The target was tRNA-2-methylthio-N(6)-dimethylallyladenosine synthase from Pseudomonadota, possibly just one domain of it.

Target sequence: MPKLVSHLHLPVQHGSDRILMAMKRGYTVLEYKSIVRRLRAIRPQLSLSTDFIVGFPGETDDDHAKTMKLIDEVQYDTSFSFIFSPRPGTPAATLHDDTPRDVKLARLQQLQAAIEAHAAKISESMVGTVQRILVERSARKDPNELAGRTENNRVVNFPAPQASHARLLGQMVDVEIVHAYPHSLRGELALTPASTH

Starting minibinder: GLYVGFDSEEEFELMMAMLEELYKKAEDEEDFAFYLEMKMEQMLRFYLPGKEEKIDEIMRKTETMDPEEIFEFMKKIFDKYLKR

Structure prediction before any mutation:
């Protein structure tokens, strides 16, 4: 039975095979992308999150550019991204690292901005579409609104009369998207939801 | 974008103050709540590596919280799991 919401956390760490090898990872970027392609053939709306490390010792601008290329190719919705920080007493703590911290910070900022821009672009593209959602809860801080999730893992807030809230909770409804923020949407109930009866 | 590296309570408090300033400028409560949840999960994954089930349990509690409640919850989690 297909799921209503498709989201998966699929760690990659880096877009450069050279850096993946230095991190002692047992996979290549090509192998990772093959998995993503196969998953999206099954679930075209699959929302992906990942992990990135910037500033691993020996990382160059070319290595960072490969991470940026991977981000553009995969179109991640979120990432858990960090500047490399070796733990004391591990082999990584002895690696030579001549990259200044402000360069590493700039790489992290560029990476995070790119992922945010991709997420925002997808959300904006949904304005004017009708989304079928499961009504999960009341909206945050507004007792006149309900909330649910789109197939691609965006929260949609929409107004509904308070008298209807108990009936709508747990039901599938169609919502027209009227406004987007990077990670959330605002909508309005479309015509009578076919599946609520 | 926000950056994580909690070597001290001072760095955590600086991050929290910065997030509070961003909230004052937020255009949407749900969008900002997502940002806080993402930052909290990033913090947990850094300090509790490999504890996926525990992290998921903690993050589920935020689903019913307003941003102000999430701020207070982040402070509790820092004190409980992340403070030396």
């Amino acid at each position: 039975m297909p799921k209503l919401v498709s989201h998966l956390h699929l760690p990659v760490q880096h877009g450069s095979d050279r850096i993946l090898m230095a991190m002692k990872r047992g996979y290549t970027v090509l192998e990772y992308k093959s998995i993503v392609r196969r998953l999206r053939a099954i679930r075209p709306q699959l929302s992906l999150s990942t992990d990135f490390i910037v500033g691993f010792p020996g990382e160059t601008d070319d290595d960072h550019a490969k991470t940026m290329k991977l981000i553009d190719e995969v179109q991640y919705d979120t990432s858990f991204s960090f500047i490399f920080s070796p733990r004391p007493g591990t082999p990584a703590a002895t690696l030579h690292d001549d990259t200044p911290r402000d360069v590493k910070l700039a790489r992290l900022q560029q990476l995070q901005a790119a992922i945010e821009a991709h997420a925002a672009k997808i959300s904006e593209s949904m304005v004017g579409t009708v989304q079928r959602i499961l009504v999960e809860r009341s909206a945050r801080k507004d007792p006149n609104e309900l909330a649910g999730r789109t197939e691609n893992n965006r929260v949609v807030n929409f107004p509904a009369p308070q008298a209807s809230h108990a009936r709508l909770l747990g039901q599938m409804v169609d919502v027209e998207i009227v406004h987007a923020y990077p990670h959330s949407l605002r909508g309005e109930l479309a015509l009578t939801p076919a599946s609520t009866h | 974008g926000l950056y994580v590296g909690f070597d001290s309570e001072e760095e955590f408090e600086l991050m929290m103050a910065m997030l509070e300033e961003l909230y004052k400028k937020a255009e949407d409560e749900e969008d900002f709540a997502f940002y806080l949840e993402m930052k909290m999960e990033q913090m947990l994954r850094f300090y509790l590596p490999g504890k996926e089930e525990k992290i998921d349990e903690i993050m589920r509690k935020t689903e019913t919280m307003d941003p102000e409640e999430i701020f207070e919850f982040m402070k509790k989690i820092f004190d409980k799991y992340l403070k030396r």

Every structure here, and every gain, loss or lack of change, is a computational estimate rather than a measurement.

Trial 1 made the substitution E41M in the binder's second helix, where the glutamate lay against the target's F80. Predicted binding was weaker, so the starting design remained the reference, meaning the best design so far. The methionine still rested on F80, while the binder's E29 lost contact with the target's K141. Methionine would seem a natural partner for an aromatic ring, but it found no additional contact, and the reason for the loss was unclear.

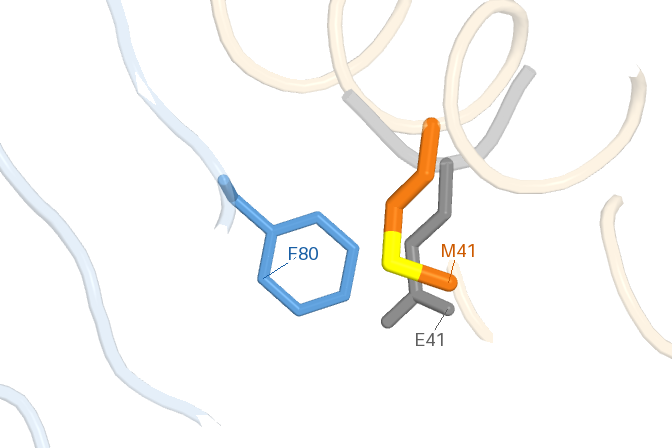
E41M beside the target's F80, with the old side chain in gray, the new one in orange and target residues in blue. The close-ups each come from a single predicted structure, whose polar contacts are dashed; only those that persist from model to model count as bonds in the text.

Trial 2 tested F34Q, also in the second helix, replacing a ring that touched the target's T78 and H183. The model rated this design more likely to bind, and it became the reference. Q34 kept H183 and traded T78 for V155. Nearby, the binder's E29 formed a salt bridge with the target's K141, and the binder's E30 exchanged its salt bridge with R137 for a hydrogen bond to the backbone of R140. With arginines bordering this site, a polar amide probably suited it better than a bulky hydrophobic ring.

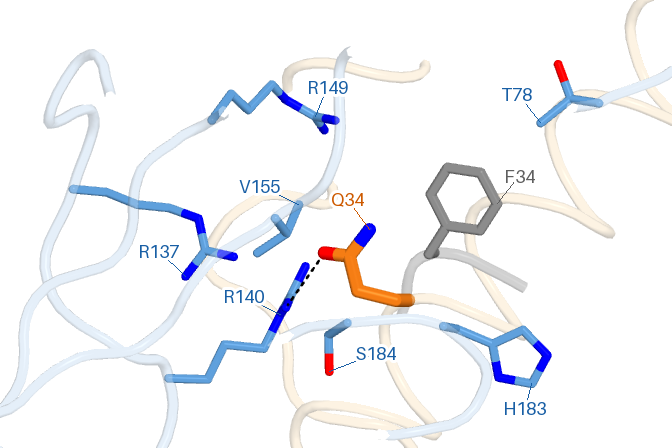
F34Q among the target's T78, R137, R140, V155 and H183.

Trial 3 was L82F, in the loop at the binder's C-terminal end, where the leucine had no lasting contact with the target. It gave a predicted gain and was carried forward. The phenylalanine stayed off the interface too, although the backbone of the binder's E63 picked up a hydrogen bond to the target's R140. Any benefit was presumably indirect, perhaps through the binder's own packing.

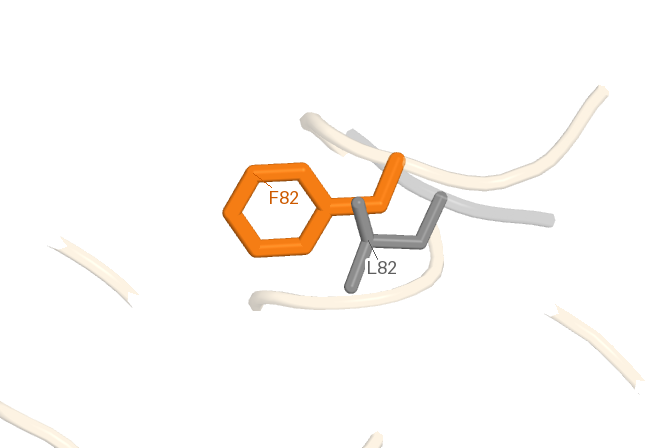
L82F, with no target residue near enough to be drawn.

Trial 4 combined two loop substitutions, G5S+T64A. The binder's G5 had no persistent partner, and its T64 only grazed the target's R140. Together they were predicted to boost binding, and both entered the reference. Neither new residue added a contact. Instead, the binder's Y3 settled against the target's F82 and hydrogen-bonded to the backbone of I83, and the binder's R45 hydrogen-bonded to the target's H9, while the bond gained in trial 3 disappeared. Serine may have restrained the flexible N-terminal loop, but the two substitutions could not be credited separately.

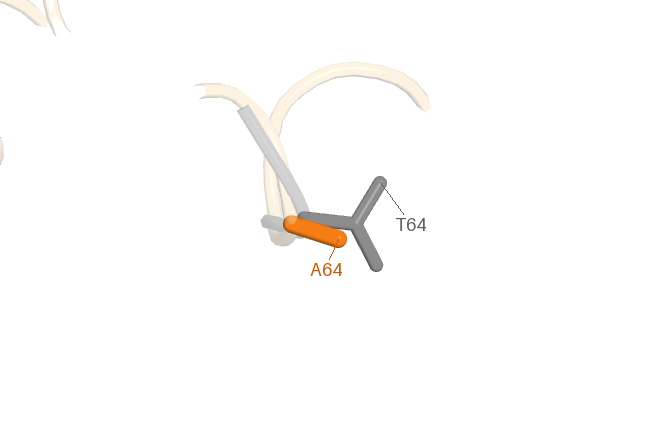
T64A, with the old binder overlaid on the new pose and no target residue close enough to show.

Trial 5 brought E11L+F46E+E52K, one substitution in each of the binder's first three helices. E11 had formed a salt bridge with the target's R101, F46 had lain against the target's F82 and S85, and E52 had brushed its H9. The result was a large predicted loss, and the set was dropped. The binder shifted, with L11 now on the target's I83, E46 still on F82 and hydrogen-bonding to R87 through its backbone, and K52 away from the interface. The binder's Y3 also lost its hold on the target's F82 and I83. Removing a salt bridge and putting a charge against an aromatic ring were both plausible costs, though neither was tested alone.

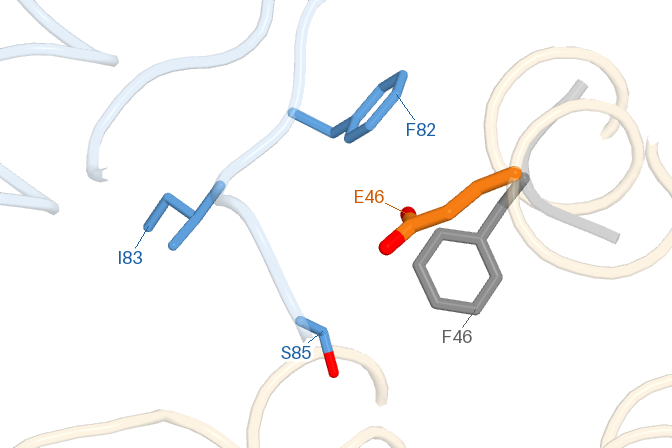
F46E next to the target's F82, I83 and S85.

Trial 6 paired D56E+A64N. The binder's D56, in the third helix, made no regular contact with the target, and A64, in the following loop, skimmed the target's R140. Predicted binding was much weaker, leaving the reference unchanged. E56 remained out of contact, and N64 only grazed the target's A139 and R140, yet the pose moved and the binder's Y3 came off the target's F82 and I83. The local contacts did not account for so large an effect.

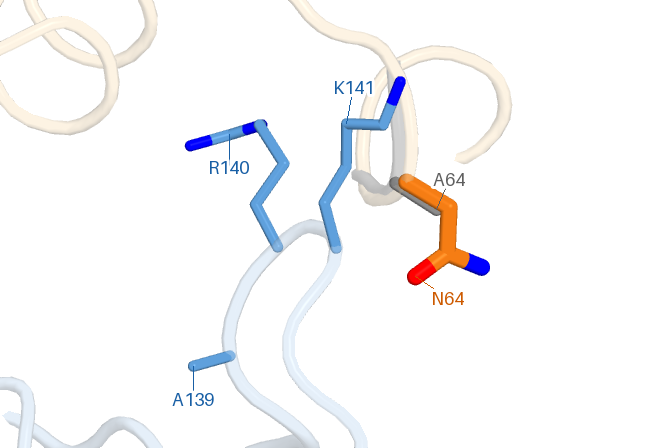
A64N near the target's A139, R140 and K141, with the old binder overlaid on the new pose.

Trial 7 tested L22E+Q34E+E52K. The binder's L22, in the first helix, had no stable partner on the target, Q34 sat against the target's V155 and H183, and E52 lightly touched H9. This combination was more likely to bind, by the model, and became the reference. E34 kept the glutamine's contacts and added salt bridges to the target's R137 and R140, while E22 and K52 stayed off the interface. The binder's Y3 moved from the target's F82 and I83 to the helix bearing Q109, Q112 and E116. An acid beside arginines was an appealing explanation, but this trial did not isolate it. E52K, shared with trial 5, was evidently tolerable in this company.

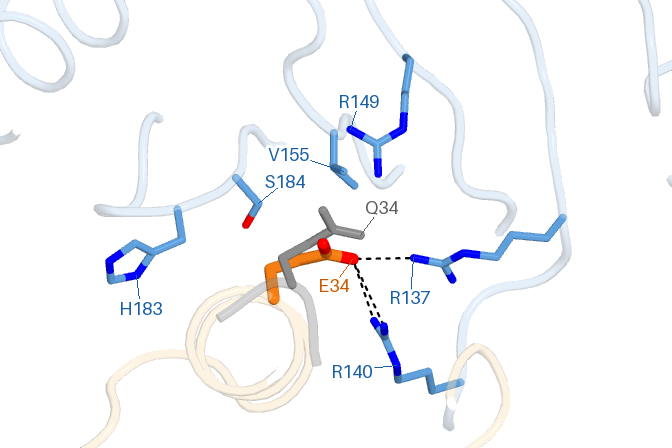
Q34E with the target's R137, R140, V155 and H183.

Trial 8 made D31H, early in the binder's second helix. The aspartate nestled against the target's Y181 and H183, hydrogen-bonding to the backbone of H183 and S184 and to the S184 side chain. The substitution was predicted to diminish binding sharply and was discarded. Histidine touched Y181, S184 and L185 and kept a hydrogen bond to S184, but the bonds to the target's backbone were gone. The pose shifted, pulling the binder's Y3 off the target's L108, Q109 and Q112. A compact carboxylate can accept hydrogen bonds from neighboring backbone NH groups, an arrangement the ring probably could not reproduce.

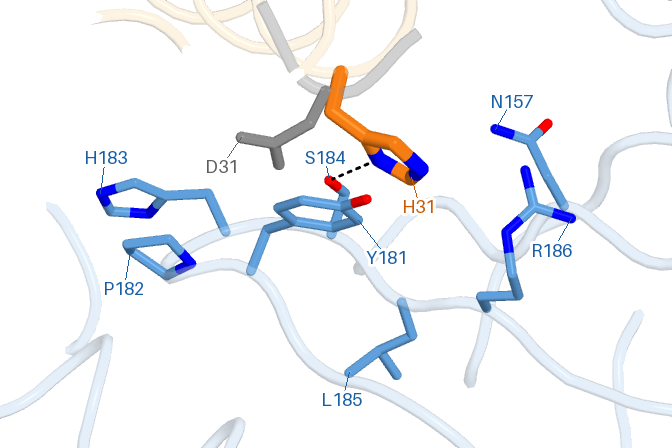
D31H against the target's Y181, H183, S184 and L185.

Trial 9 was E37K, at a second-helix glutamate that formed a salt bridge with the target's R140. The design was far less likely to bind, by the model, and the reference stood. K37 put a positive charge close to R140, and the binder adopted a different pose. Turning an attraction into a repulsion was the likely cause.

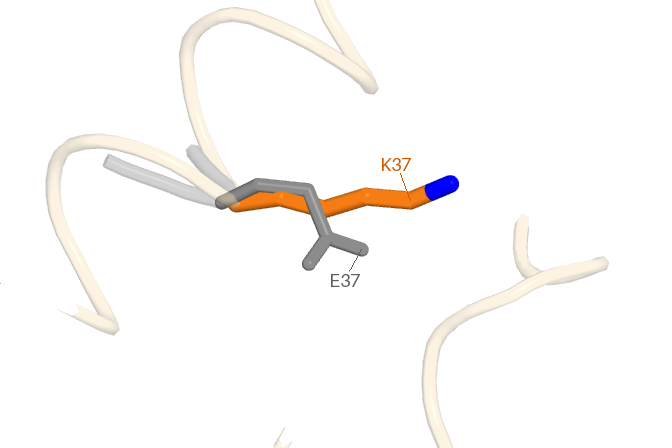
E37K, with the old binder overlaid on the new pose and no target residue within drawing range.

Trial 10 tested E34K, replacing the binder glutamate that bridged to the target's R137 and R140 and touched V155 and H183. A large predicted loss followed, and it was not kept. The lysine retained H183 but lost the salt bridges and lay near the like charge of the target's R149. The binder's Q42 also came off the target's F80. Since neutral glutamine had served well here, the added positive charge probably mattered beyond the loss of the acid.

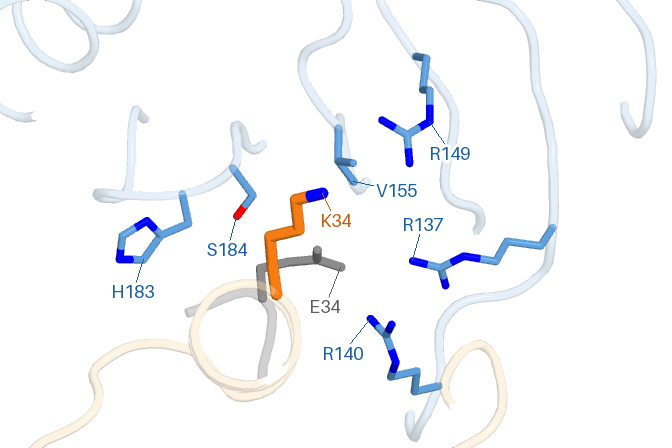
E34K among the target's R137, R140, R149 and H183.

Trial 11 made D31L, at the binder aspartate hydrogen-bonded to the target's H183 and S184. Predicted binding was far weaker, and the reference was retained. The model could not place the binder reliably, so no new contacts could be read. Leucine branches much as aspartate does, but its side chain cannot hydrogen-bond, which suggested that a similar shape was not enough.

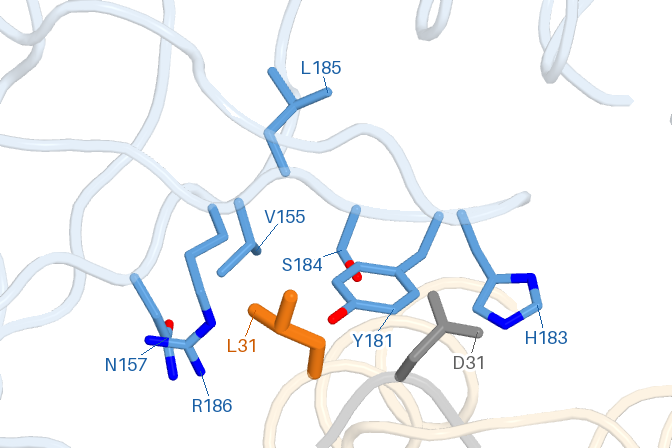
D31L with the target's Y181, H183, S184 and neighboring residues.

Trial 12 combined E34Q+M40I in the binder's second helix. E34 held its salt bridges to the target's R137 and R140, whereas M40 had no consistent target contact. Predicted binding was essentially unchanged, so the reference stayed. Q34 gave up the salt bridges but still lay against the target's V155 and H183, and I40 remained off the interface. Unless M40I hid a loss, the negative charge at position 34 contributed little, which cautioned against attributing the gain in trial 7 to Q34E alone.

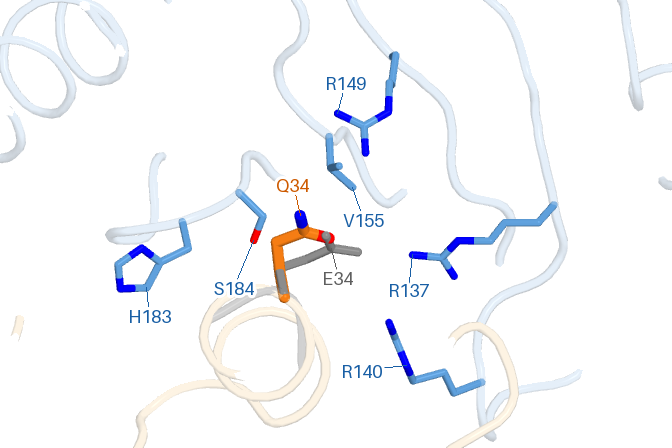
E34Q beside the target's R137, R140, V155 and H183.

Trial 13 was D31W+Y35T. The binder's D31 hydrogen-bonded to the target's H183 and S184, and Y35, a helical turn away, leaned on H183. The pair was predicted to diminish binding greatly and was set aside. No trustworthy pose emerged. Tryptophan could hardly have replaced the carboxylate's hydrogen bonds, and shrinking the tyrosine may have added to the damage, but their shares were unknown.

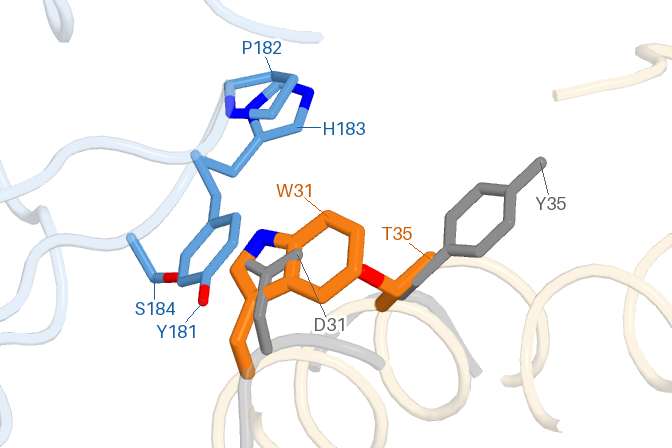
D31W+Y35T with the target's Y181, P182, H183 and S184.

Trial 14 tested G1N+L2F+D31E. At the binder's N-terminus, G1 brushed the target's Q109 and E116 and L2 brushed Q109, while D31 made its hydrogen bonds to the target's H183 and S184. The model found this design much less likely to bind, and none of the substitutions was kept. In a shifted pose, N1 had no lasting contact, F2 met the target's P91, and E31 left its old site to touch V155 and form a salt bridge with R149. The binder's E22 also came near the like charge of the target's E116. Glutamate may have been too long for the aspartate's site, although the N-terminal substitutions could also have moved the binder.

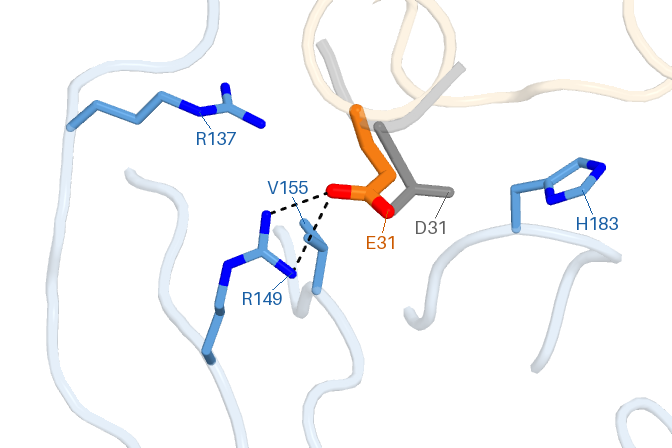
D31E near the target's R137, R149, V155 and H183, with the old binder overlaid on the new pose.

Trial 15 made E34A, trimming the binder side chain that reached the target's R137, R140, V155 and H183. This gave a predicted loss, smaller than with lysine, and the reference held. Alanine only skimmed V155, H183 and S184. The pose shifted, bringing the binder's R45 onto the target's H9 and taking Y3 off the target's L108, Q109 and E116. Glutamine had also lacked the salt bridges, so the likelier problem was the loss of a polar side chain long enough to fill the site.

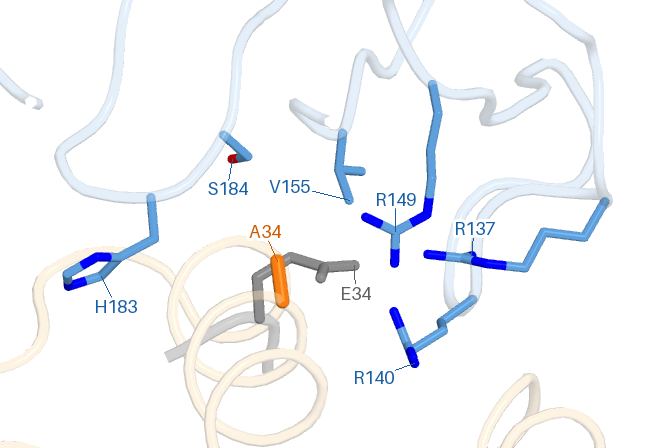
E34A facing the target's V155, H183, S184 and nearby arginines.

Trial 16 was D31Y, replacing the binder aspartate that lay against the target's Y181 and hydrogen-bonded to H183 and S184. Predicted binding was much weaker, and the substitution was rejected. The tyrosine rested on Y181 and P182 without those hydrogen bonds, and the binder's E34 lost contact with the target's H183. Aromatic contact apparently could not compensate for the missing bonds to the backbone.

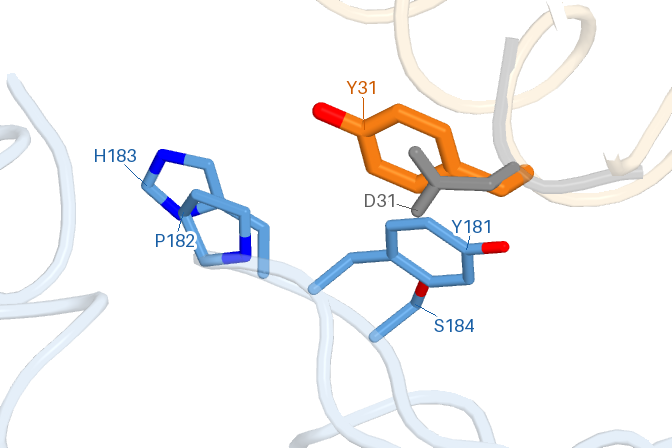
D31Y beside the target's Y181, P182, H183 and S184.

The best design overall was the one from trial 7, carrying G5S+L22E+F34E+E52K+T64A+L82F relative to the start. Its predicted binding was far stronger than the starting design's, and its interface was modelled with confidence.

Final sequence: GLYVSFDSEEEFELMMAMLEEEYKKAEDEEDFAEYLEMKMEQMLRFYLPGKKEKIDEIMRKTEAMDPEEIFEFMKKIFDKYFKR

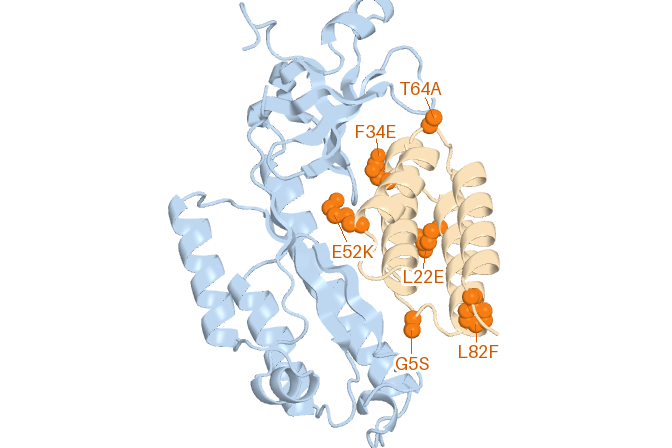
The final complex, with the target in pale blue, the binder in pale orange and side chains that differ from the start as orange spheres.

For this target, the predictions favored a binder whose second helix carried most of the interface. The clearest preference was for aspartate at binder position 31, hydrogen-bonding to the target's H183 and S184 backbone. Histidine, leucine and tyrosine each brought large predicted losses there, as did the combinations containing tryptophan or glutamate. Position 34 favored a fairly long polar side chain, glutamate or glutamine, against the target's V155 and H183, over phenylalanine, alanine or especially lysine. The target's basic patch of R137, R140, R149 and K141 was met by the binder's acidic E29, E30, E34, E37 and D66, and positive charge at 34 or 37 was the thing to avoid.

Further along the helix, the binder's E41, Q42, R45 and F46 covered the target's F80 and F82, with glutamate preferred to methionine at 41. At the N-terminal end, the binder's Y3 lay along the target's L108, Q112 and E116, and its D7 and E11 paired with R101. Most of these supporting residues were never varied alone, so the case for keeping them rested mainly on their modelled contacts.